Stepwise mutations in a helical minibinder against a bacterial DNA-methyltransferase

Two cysteines side by side near the end of a helix are the most distinctive feature of this site. Cysteine side chains are small and only weakly polar, so they offer a binder a patch to press against rather than a charge to pair with. The protein that carries them is a bacterial methylated-DNA–[protein]-cysteine S-methyltransferase, or possibly one domain of it. The binder is a minibinder of 86 residues. Everything reported here, structures and outcomes alike, was computed; no binding was measured.

Target sequence: MAGLELKGFNVYATQWGMGAAVFSKKGLAGIIFPQDNERLLKEEIAGRYDRLQHDKTLGLELTSTLGRYFNGEKVQFVYQLDYGQATEFECKIYDTLKSVSYGETLTYKELAQCCGRPKAARAVGNAMAKNPVPIVVPCHRVLKSDGSIGGWSGKRGWKERLLALEGILP

Starting binder sequence: MSRNYKTPEEGDDELKQLPPPLAYFFLFAARLVMKLKEEEREYYYKKAKDIKNKFRKSGGKISEEEIKKEFKKLIEEIKEQIKKEQ

Structure prediction before any mutation:
Amino acid sequence: MAGLELKGFNVYATQWGMGAAVFSKKGLAGIIFPQDNERLLKEEIAGRYDRLQHDKTLGLELTSTLGRYFNGEKVQFVYQLDYGQATEFECKIYDTLKSVSYGETLTYKELAQCCGRPKAARAVGNAMAKNPVPIVVPCHRVLKSDGSIGGWSGKRGWKERLLALEGILP
Amino acid sequence: MSRNYKTPEEGDDELKQLPPPLAYFFLFAARLVMKLKEEEREYYYKKAKDIKNKFRKSGGKISEEEIKKEFKKLIEEIKEQIKKEQ
Repeated sequence: MAGLELKGFNVYATQWGMGAAVFSKKGLAGIIFPQDNERLLKEEIAGRYDRLQHDKTLGLELTSTLGRYFNGEKVQFVYQLDYGQATEFECKIYDTLKSVSYGETLTYKELAQCCGRPKAARAVGNAMAKNPVPIVVPCHRVLKSDGSIGGWSGKRGWKERLLALEGILP
Repeated sequence: MSRNYKTPEEGDDELKQLPPPLAYFFLFAARLVMKLKEEEREYYYKKAKDIKNKFRKSGGKISEEEIKKEFKKLIEEIKEQIKKEQ
């Protein structure tokens, strides 16, 4: 079992505050949603990662693109991702989600179907909760079949805010 | 319950012939086709199947990225047709 070999984090600024992108030797390994200020962001990082260093040279294009996304721009994220200990099925789910464009949605059932396991909607939900790189892997774009938002381990307020930012919700 | 998915070429069999990211594009295209007037559906659904078959018959000569671009182009064509019908 290989663990994540973390290199550090860099920050991105938004109208909603400051967030972080966490990098391993393999690529982008984590996303932290915007916090009100840098001090609160560093507290959030310290709560999730042991002694992770700020490296202002990491992922400059990615952090710029995250800033543009939160400002309402339709962006495409192009960066190497590190899914860590994700299973092969979880990787299929995350890779499929990368094809779901800004403003598009699909259901948990449809995503399971695309990944070759049409009866595995619960496993898809579990994969959403474990998504290490939300926003870039857009788990917020997955809805229940009845159109309701559903739940996942991220902040519930953020799923609604991302959907609203993209024009999916009013 | 009304079921508007009864085209015999639609469903799991088509999606299984594609890698998951491309299966999403096929699904999305098929979903948009169902918003078209019935007389237009066969034409556009056949175009989606042709892209799938082009990928499968290529033997690796056509990349997933190239096929993704073809699906995206088709999706835009379908969206334009939907607008014309409104």

The cysteines are C114 and C115 of the target. Around them lie Q113 and E110 on the same stretch of chain, the helical residues K92, D95, T96 and S99, and loop residues including V100, E104, T105, L106, G116 and P118. The site is therefore mixed, with nonpolar ground at C114, V100 and L106, and acids at E104 and E110.

The starting binder met it mostly with its second helix. There, binder Y24 packed on S99, V100 and L106 and hydrogen-bonded to E104, while L27 lay against E110 and C114. A23 also touched C114, P20 reached K92 and C115, F25 sat on S99, and F28 sat on E104. R31 formed a salt bridge with E110 and a hydrogen bond to the backbone of T105. From the first helix, L15 packed on Q113. This design was the first reference. Each step below was compared with the reference of the moment, which changed only when a variant ranked better.

The first step was K16A, in helix 1 of the binder. The model says it leaves the interface with the target about as it was. Neither the lysine nor the alanine made a steady contact with the target, so removing the long charged chain probably cost nothing there. The reference stayed unchanged.

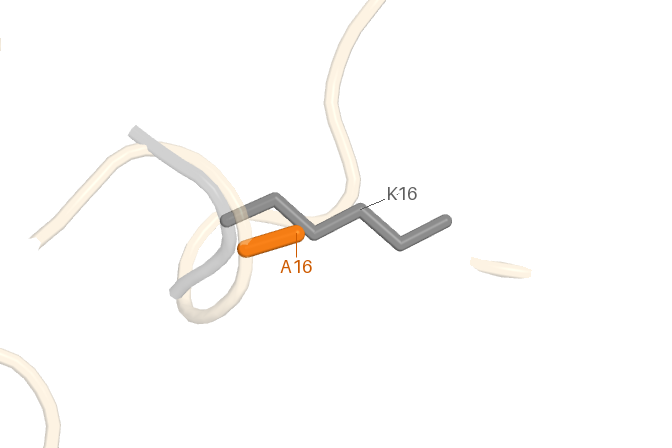
Close-up of K16A, with the old side chain in gray and the new one in orange; target residues would be blue, but none is close enough to be drawn. The close-ups each come from a single predicted structure, whose polar contacts are dashed; the text follows the consensus of the predictions, so the two can differ.

Next came R31K, in helix 2. Introduced into the binder, it gives an affinity that is predicted to be improved. R31 had paired with E110 and hydrogen-bonded to the backbone of T105; K31 kept the salt bridge, packed on E110 as well, and gave up the T105 bond. Both side chains are positively charged, which suits an acid, but the contacts alone don't show why lysine should do better. R31K became the reference.

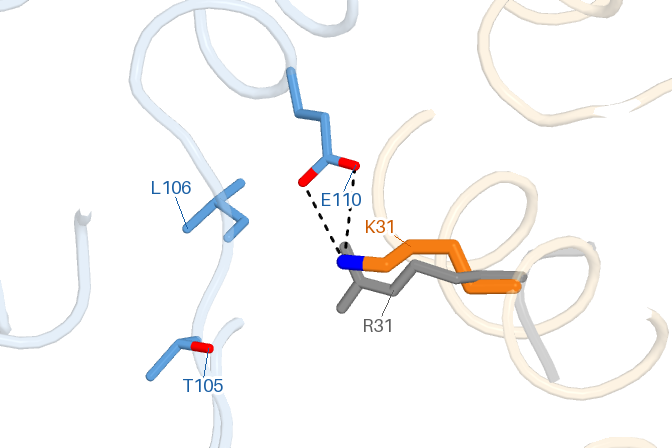
Close-up of R31K, with target residues T105, L106 and E110.

The third step tested Y24N, in the middle of helix 2. For this mutation, the model expects binding to fall a long way. The tyrosine had covered S99, V100 and L106 and hydrogen-bonded to E104. No trustworthy placement was obtained for the asparagine variant, so its contacts can't be read. A likely reason is that asparagine, small and polar, has no ring to cover the nonpolar surface. The reference still carried Y24.

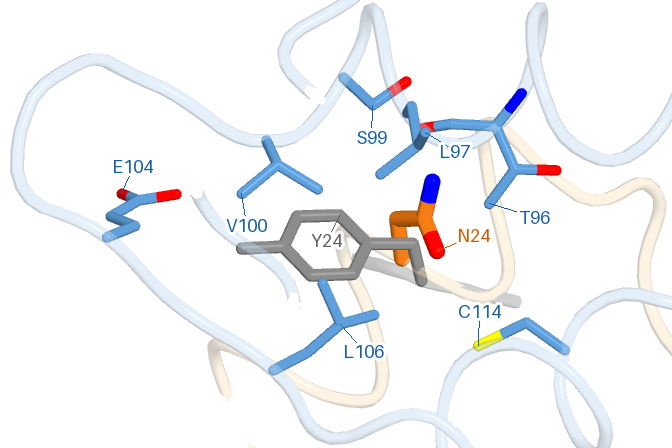
Close-up of Y24N, the variant laid onto the earlier design's pose, with target residues T96, L97, S99, V100, E104, L106 and C114.

The following step, L15F, was in helix 1. A note on this one: it is predicted to weaken affinity for the target. L15 had packed on Q113, whereas F15 made no steady contact with the target at all. Phenylalanine is just as nonpolar but larger, and the extra bulk may not have been accommodated beside Q113. L15 was retained.

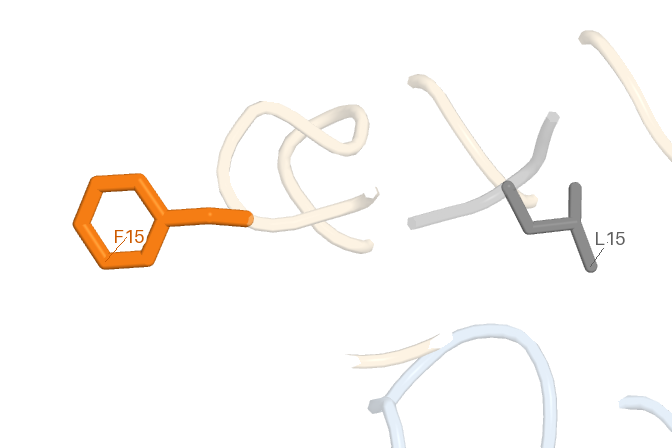
Close-up of L15F, the old binder laid onto the new pose, with no target residue close enough to be drawn.

The next mutation was L27K, in helix 2 over the first of the two cysteines. Once this variant is adopted, the binder is expected to bind the target far more loosely. L27 had packed on E110 and C114; with lysine there, the model gave no pose worth interpreting. A lysine might have been expected to pair with E110, but it would also put a charge against C114, and that probably outweighed any gain. The reference kept its leucine.

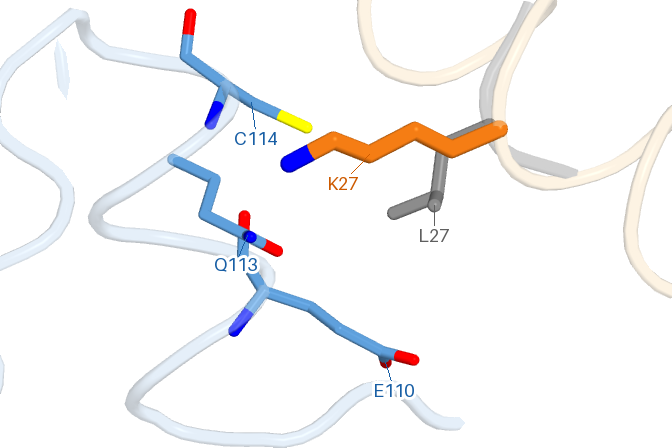
Close-up of L27K, the variant laid onto the earlier design's pose, with target residues E110, Q113 and C114.

Position 24 was then revisited with Y24H. Relative to the reference, it is predicted to bind worse, though the predicted loss was smaller than with asparagine. H24 still packed on S99 and V100 and gained a hydrogen bond to S99, but contact with L106 and the hydrogen bond to E104 were gone. Histidine is aromatic but smaller than tyrosine, which may be why it covered less of the site. Y24 remained in the reference.

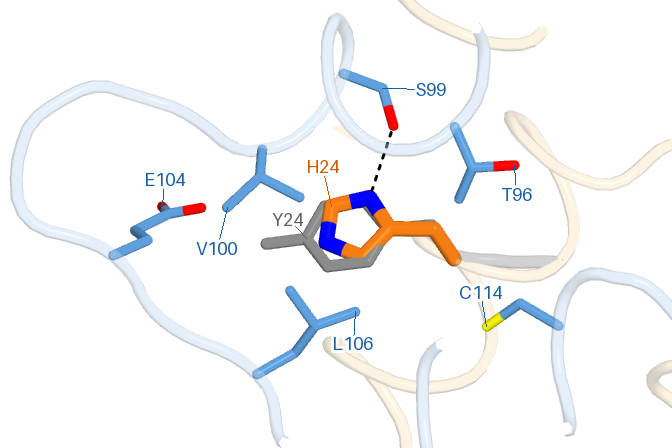
Close-up of Y24H, with target residues T96, S99, V100, E104, L106 and C114.

The step after that, F25L, concerned the neighboring residue in helix 2. The model says it leaves the strength of the interface roughly intact. Phenylalanine and leucine both packed on S99, so a nonpolar chain of moderate size appears to be enough for that contact. Elsewhere, P21 of the binder newly touched D95 and T96, and binder K79 formed a salt bridge with E104, with no predicted gain overall. The reference kept F25.

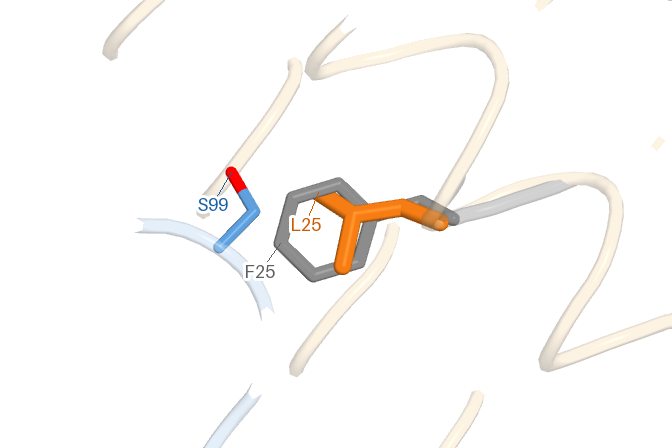
Close-up of F25L, with target residue S99.

D12R moved the search back to helix 1. Introduced into the binder, it gives an affinity that is predicted to be compromised. Both the aspartate and the arginine only grazed Q113 and P118, and P21 gained a contact with D95, so the contacts don't account for the decline. The plainest difference is the switch from negative to positive charge, which may not suit this spot. D12 was kept.

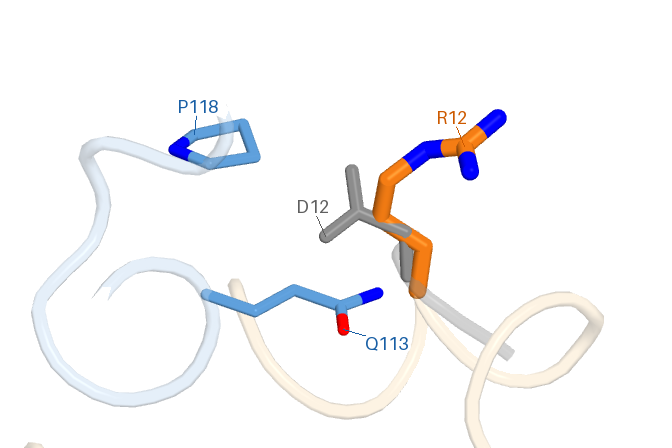
Close-up of D12R, with target residues Q113 and P118.

At position 27, the next mutation was L27W. For this change, the model expects binding to rise. W27 kept the leucine's contacts with E110 and C114 and added L106, which fits a larger nonpolar surface covering more of the site. Other contacts shifted too: D12 hydrogen-bonded to Q113, P21 reached D95, and Y24 now touched C114, while K31 lost both its packing and its salt bridge with E110. L27W was carried forward, so the reference now held R31K/L27W.

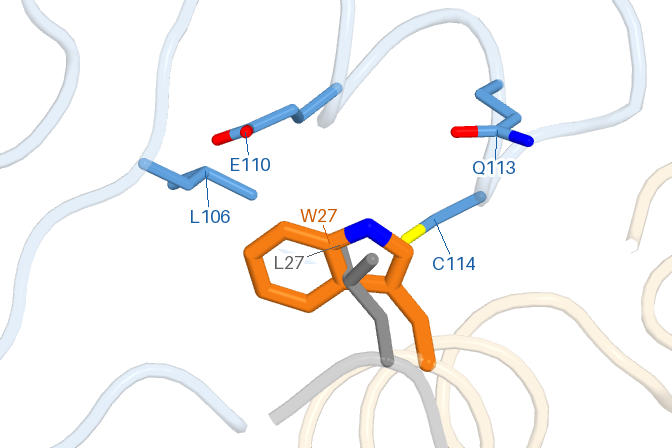
Close-up of L27W, with target residues L106, E110, Q113 and C114.

G11P followed, in helix 1. A note on it: affinity for the target is predicted to weaken severely. Glycine and proline alike only brushed Q113, so the direct contact hardly changed. What disappeared lay beside it, namely the hydrogen bond from the backbone of P8 to Q113 and the packing of D12 on P118. Proline is rigid and tends to disrupt helices, so it may have disturbed the stretch that holds those neighbors. G11 stayed.

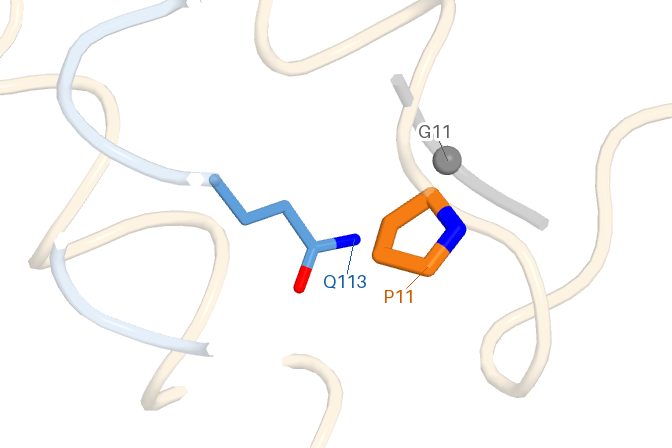
Close-up of G11P, with target residue Q113.

Y24F came next and is the most informative comparison at this position, because it removes little more than the tyrosine's hydroxyl. Once it is adopted, the binder is predicted to bind the target more loosely. F24 still packed on S99, V100, L106 and C114, and even touched T96, but the hydrogen bond to E104 was lost. The ring alone therefore seems insufficient, and the hydroxyl probably contributes. The tyrosine stayed in the reference.

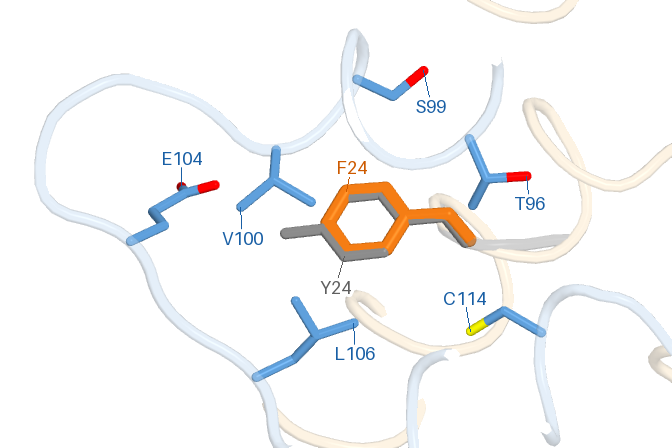
Close-up of Y24F, with target residues T96, S99, V100, E104, L106 and C114.

The following step was F25M. Relative to the reference, the model expects it to bind worse. F25 had packed on S99, while M25 made only marginal contact with it; D12, in the other helix, also lost its packing on P118. Methionine is nonpolar but flexible, and may not have settled against S99 as phenylalanine did. The reference went on with F25.

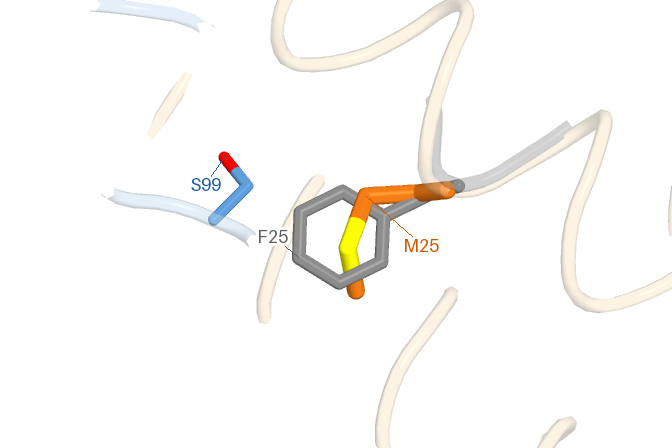
Close-up of F25M, with target residue S99.

D12H was tried next in helix 1. The model says it weakens the interface with the target, and by a wide margin. In this reference D12 hydrogen-bonded to Q113 and packed on P118; H12 held no steady contact with the target. Histidine can hydrogen-bond, but it lacks the negative charge of aspartate, and that may be what this position needs. D12 was retained.

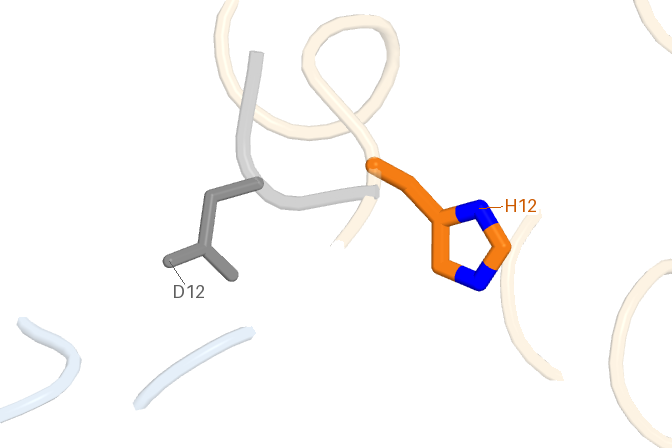
Close-up of D12H, the old binder laid onto the new pose, with no target residue close enough to be drawn.

E9H, also in helix 1, was the next mutation. Introduced into the binder, it gives an affinity that is expected to be compromised. E9 had only grazed Q113, and H9 grazed both Q113 and K109. With so little contact on either side, the evidence for a cause is thin, though exchanging an acid for histidine near a target lysine gives up a possible charge attraction. E9 stayed in place.

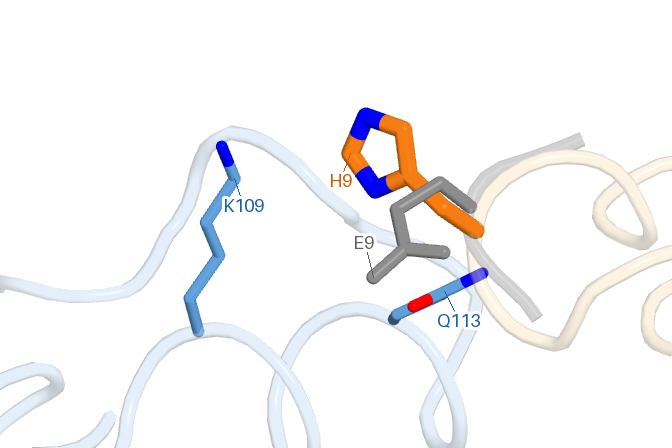
Close-up of E9H, with target residues K109 and Q113.

The next step, D12K, put a lysine at position 12. For this mutation, the model expects binding to fall. The hydrogen bond to Q113 and the packing on P118 gave way to a glancing contact with Q113, and the backbone of P8 lost its own hydrogen bond to that residue. As with arginine and histidine here, the negative charge was gone, and binding was predicted to suffer. The reference kept D12.

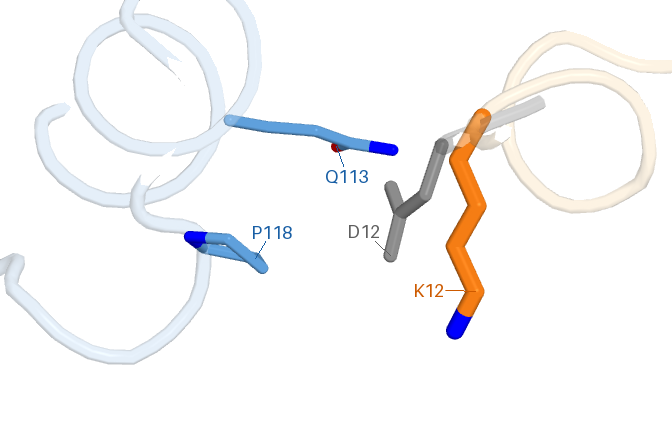
Close-up of D12K, with target residues Q113 and P118.

Y24N was then tried again, this time with W27 beside it. A note on the repeat: it is once more predicted to weaken affinity greatly. Y24 now packed on C114 as well as S99, V100 and L106, and hydrogen-bonded to E104. The asparagine variant again had no dependable pose. The larger neighbor apparently did not make up for the missing ring, and Y24 remained.

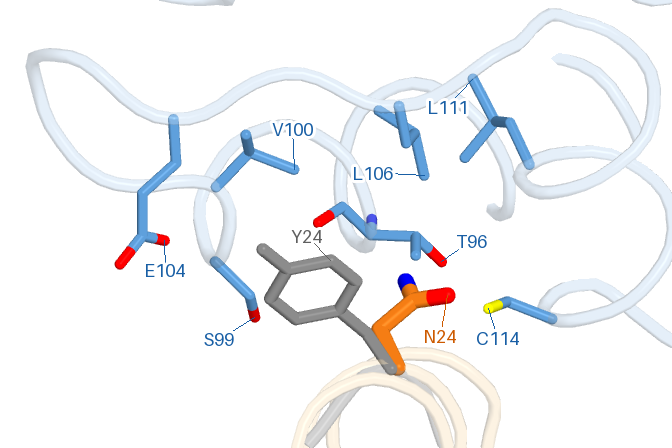
Close-up of Y24N in the later reference, the variant laid onto the earlier design's pose, with target residues T96, S99, V100, E104, L106, L111 and C114.

W27D tested an acid in helix 2. Once it is adopted, the binder is predicted to bind the target much more loosely. W27 had packed on L106, E110 and C114; no reliable pose was found with aspartate. A small, negatively charged side chain would cover little nonpolar surface and would probably be repelled by E110. The tryptophan was kept.

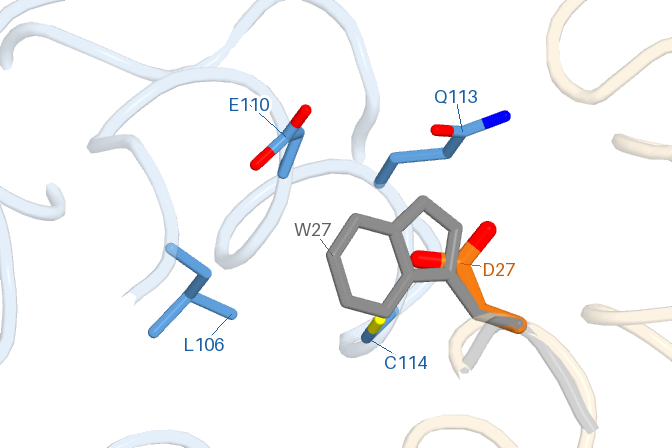
Close-up of W27D, the variant laid onto the earlier design's pose, with target residues L106, E110, Q113 and C114.

G11L returned to the glycine in helix 1. Relative to the reference, it is predicted to bind better. Both residues only skimmed Q113, so no new contact explains the gain. Leucine favors a helix more than glycine does, and a steadier helix 1 is one possible reason. G11L joined the reference.

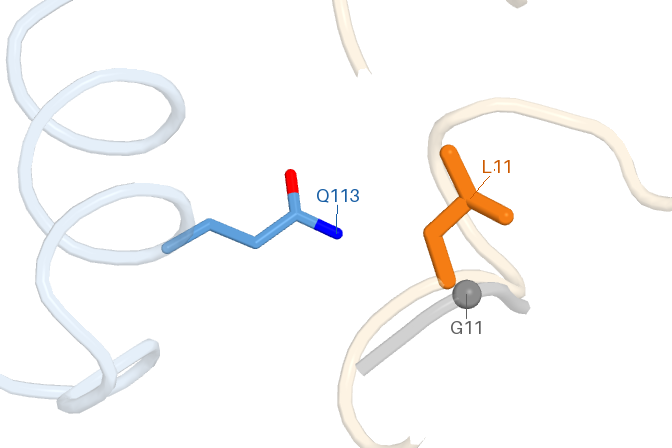
Close-up of G11L, with target residue Q113.

That variant was the overall best. It carries G11L/L27W/R31K and is predicted to bind far better than the starting design.

Final binder sequence: MSRNYKTPEELDDELKQLPPPLAYFFWFAAKLVMKLKEEEREYYYKKAKDIKNKFRKSGGKISEEEIKKEFKKLIEEIKEQIKKEQ

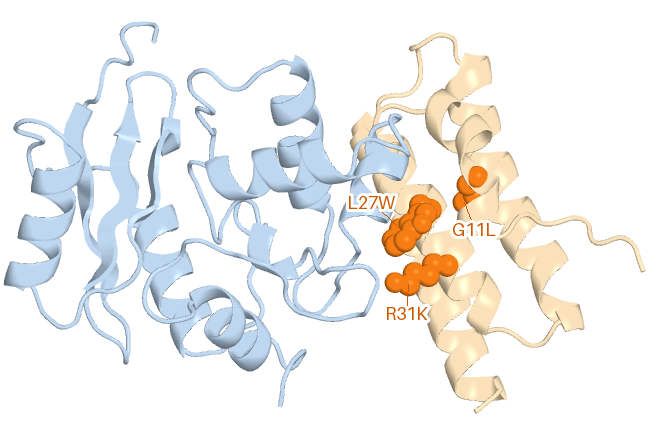
The whole final complex, with the target in pale blue, the binder in pale orange, and the side chains that differ from the start shown as orange spheres.

What the predictions favor for this target is a helix that lays large nonpolar and aromatic side chains over C114, L106, V100 and S99. Position 27 of the binder is central: tryptophan was preferred to leucine, while lysine and aspartate were both strongly disfavored, so a charge of either sign is best avoided there. Position 24 calls for tyrosine. Phenylalanine, histidine and asparagine all ranked lower, which points to a need for both the ring and the hydroxyl, although the hydrogen bond to E104 is not among the final design's listed contacts. Position 25 needs a nonpolar chain that rests on S99; phenylalanine and leucine were about equal, and methionine was worse, though the last two were tested against different references.

The first helix works around Q113 and P118. Position 12 favors aspartate, since arginine, lysine and histidine all lowered the predictions. Position 15 favors leucine over the bulkier phenylalanine, and position 9 favors glutamate over histidine, each on a single comparison. At position 11, leucine was preferred and proline strongly disfavored, probably through effects on the helix rather than direct contact.

Two points deserve caution. Lysine was preferred to arginine at position 31, but its salt bridge with E110 disappeared once W27 was present, so its value in the final design is unsettled. K16 could become alanine at little predicted cost in the starting design, yet it packs on G116 in the final one, where that change was not tried. P20, P21, A23 and F28 also touch the target in the final model, but none was varied, so their importance remains open.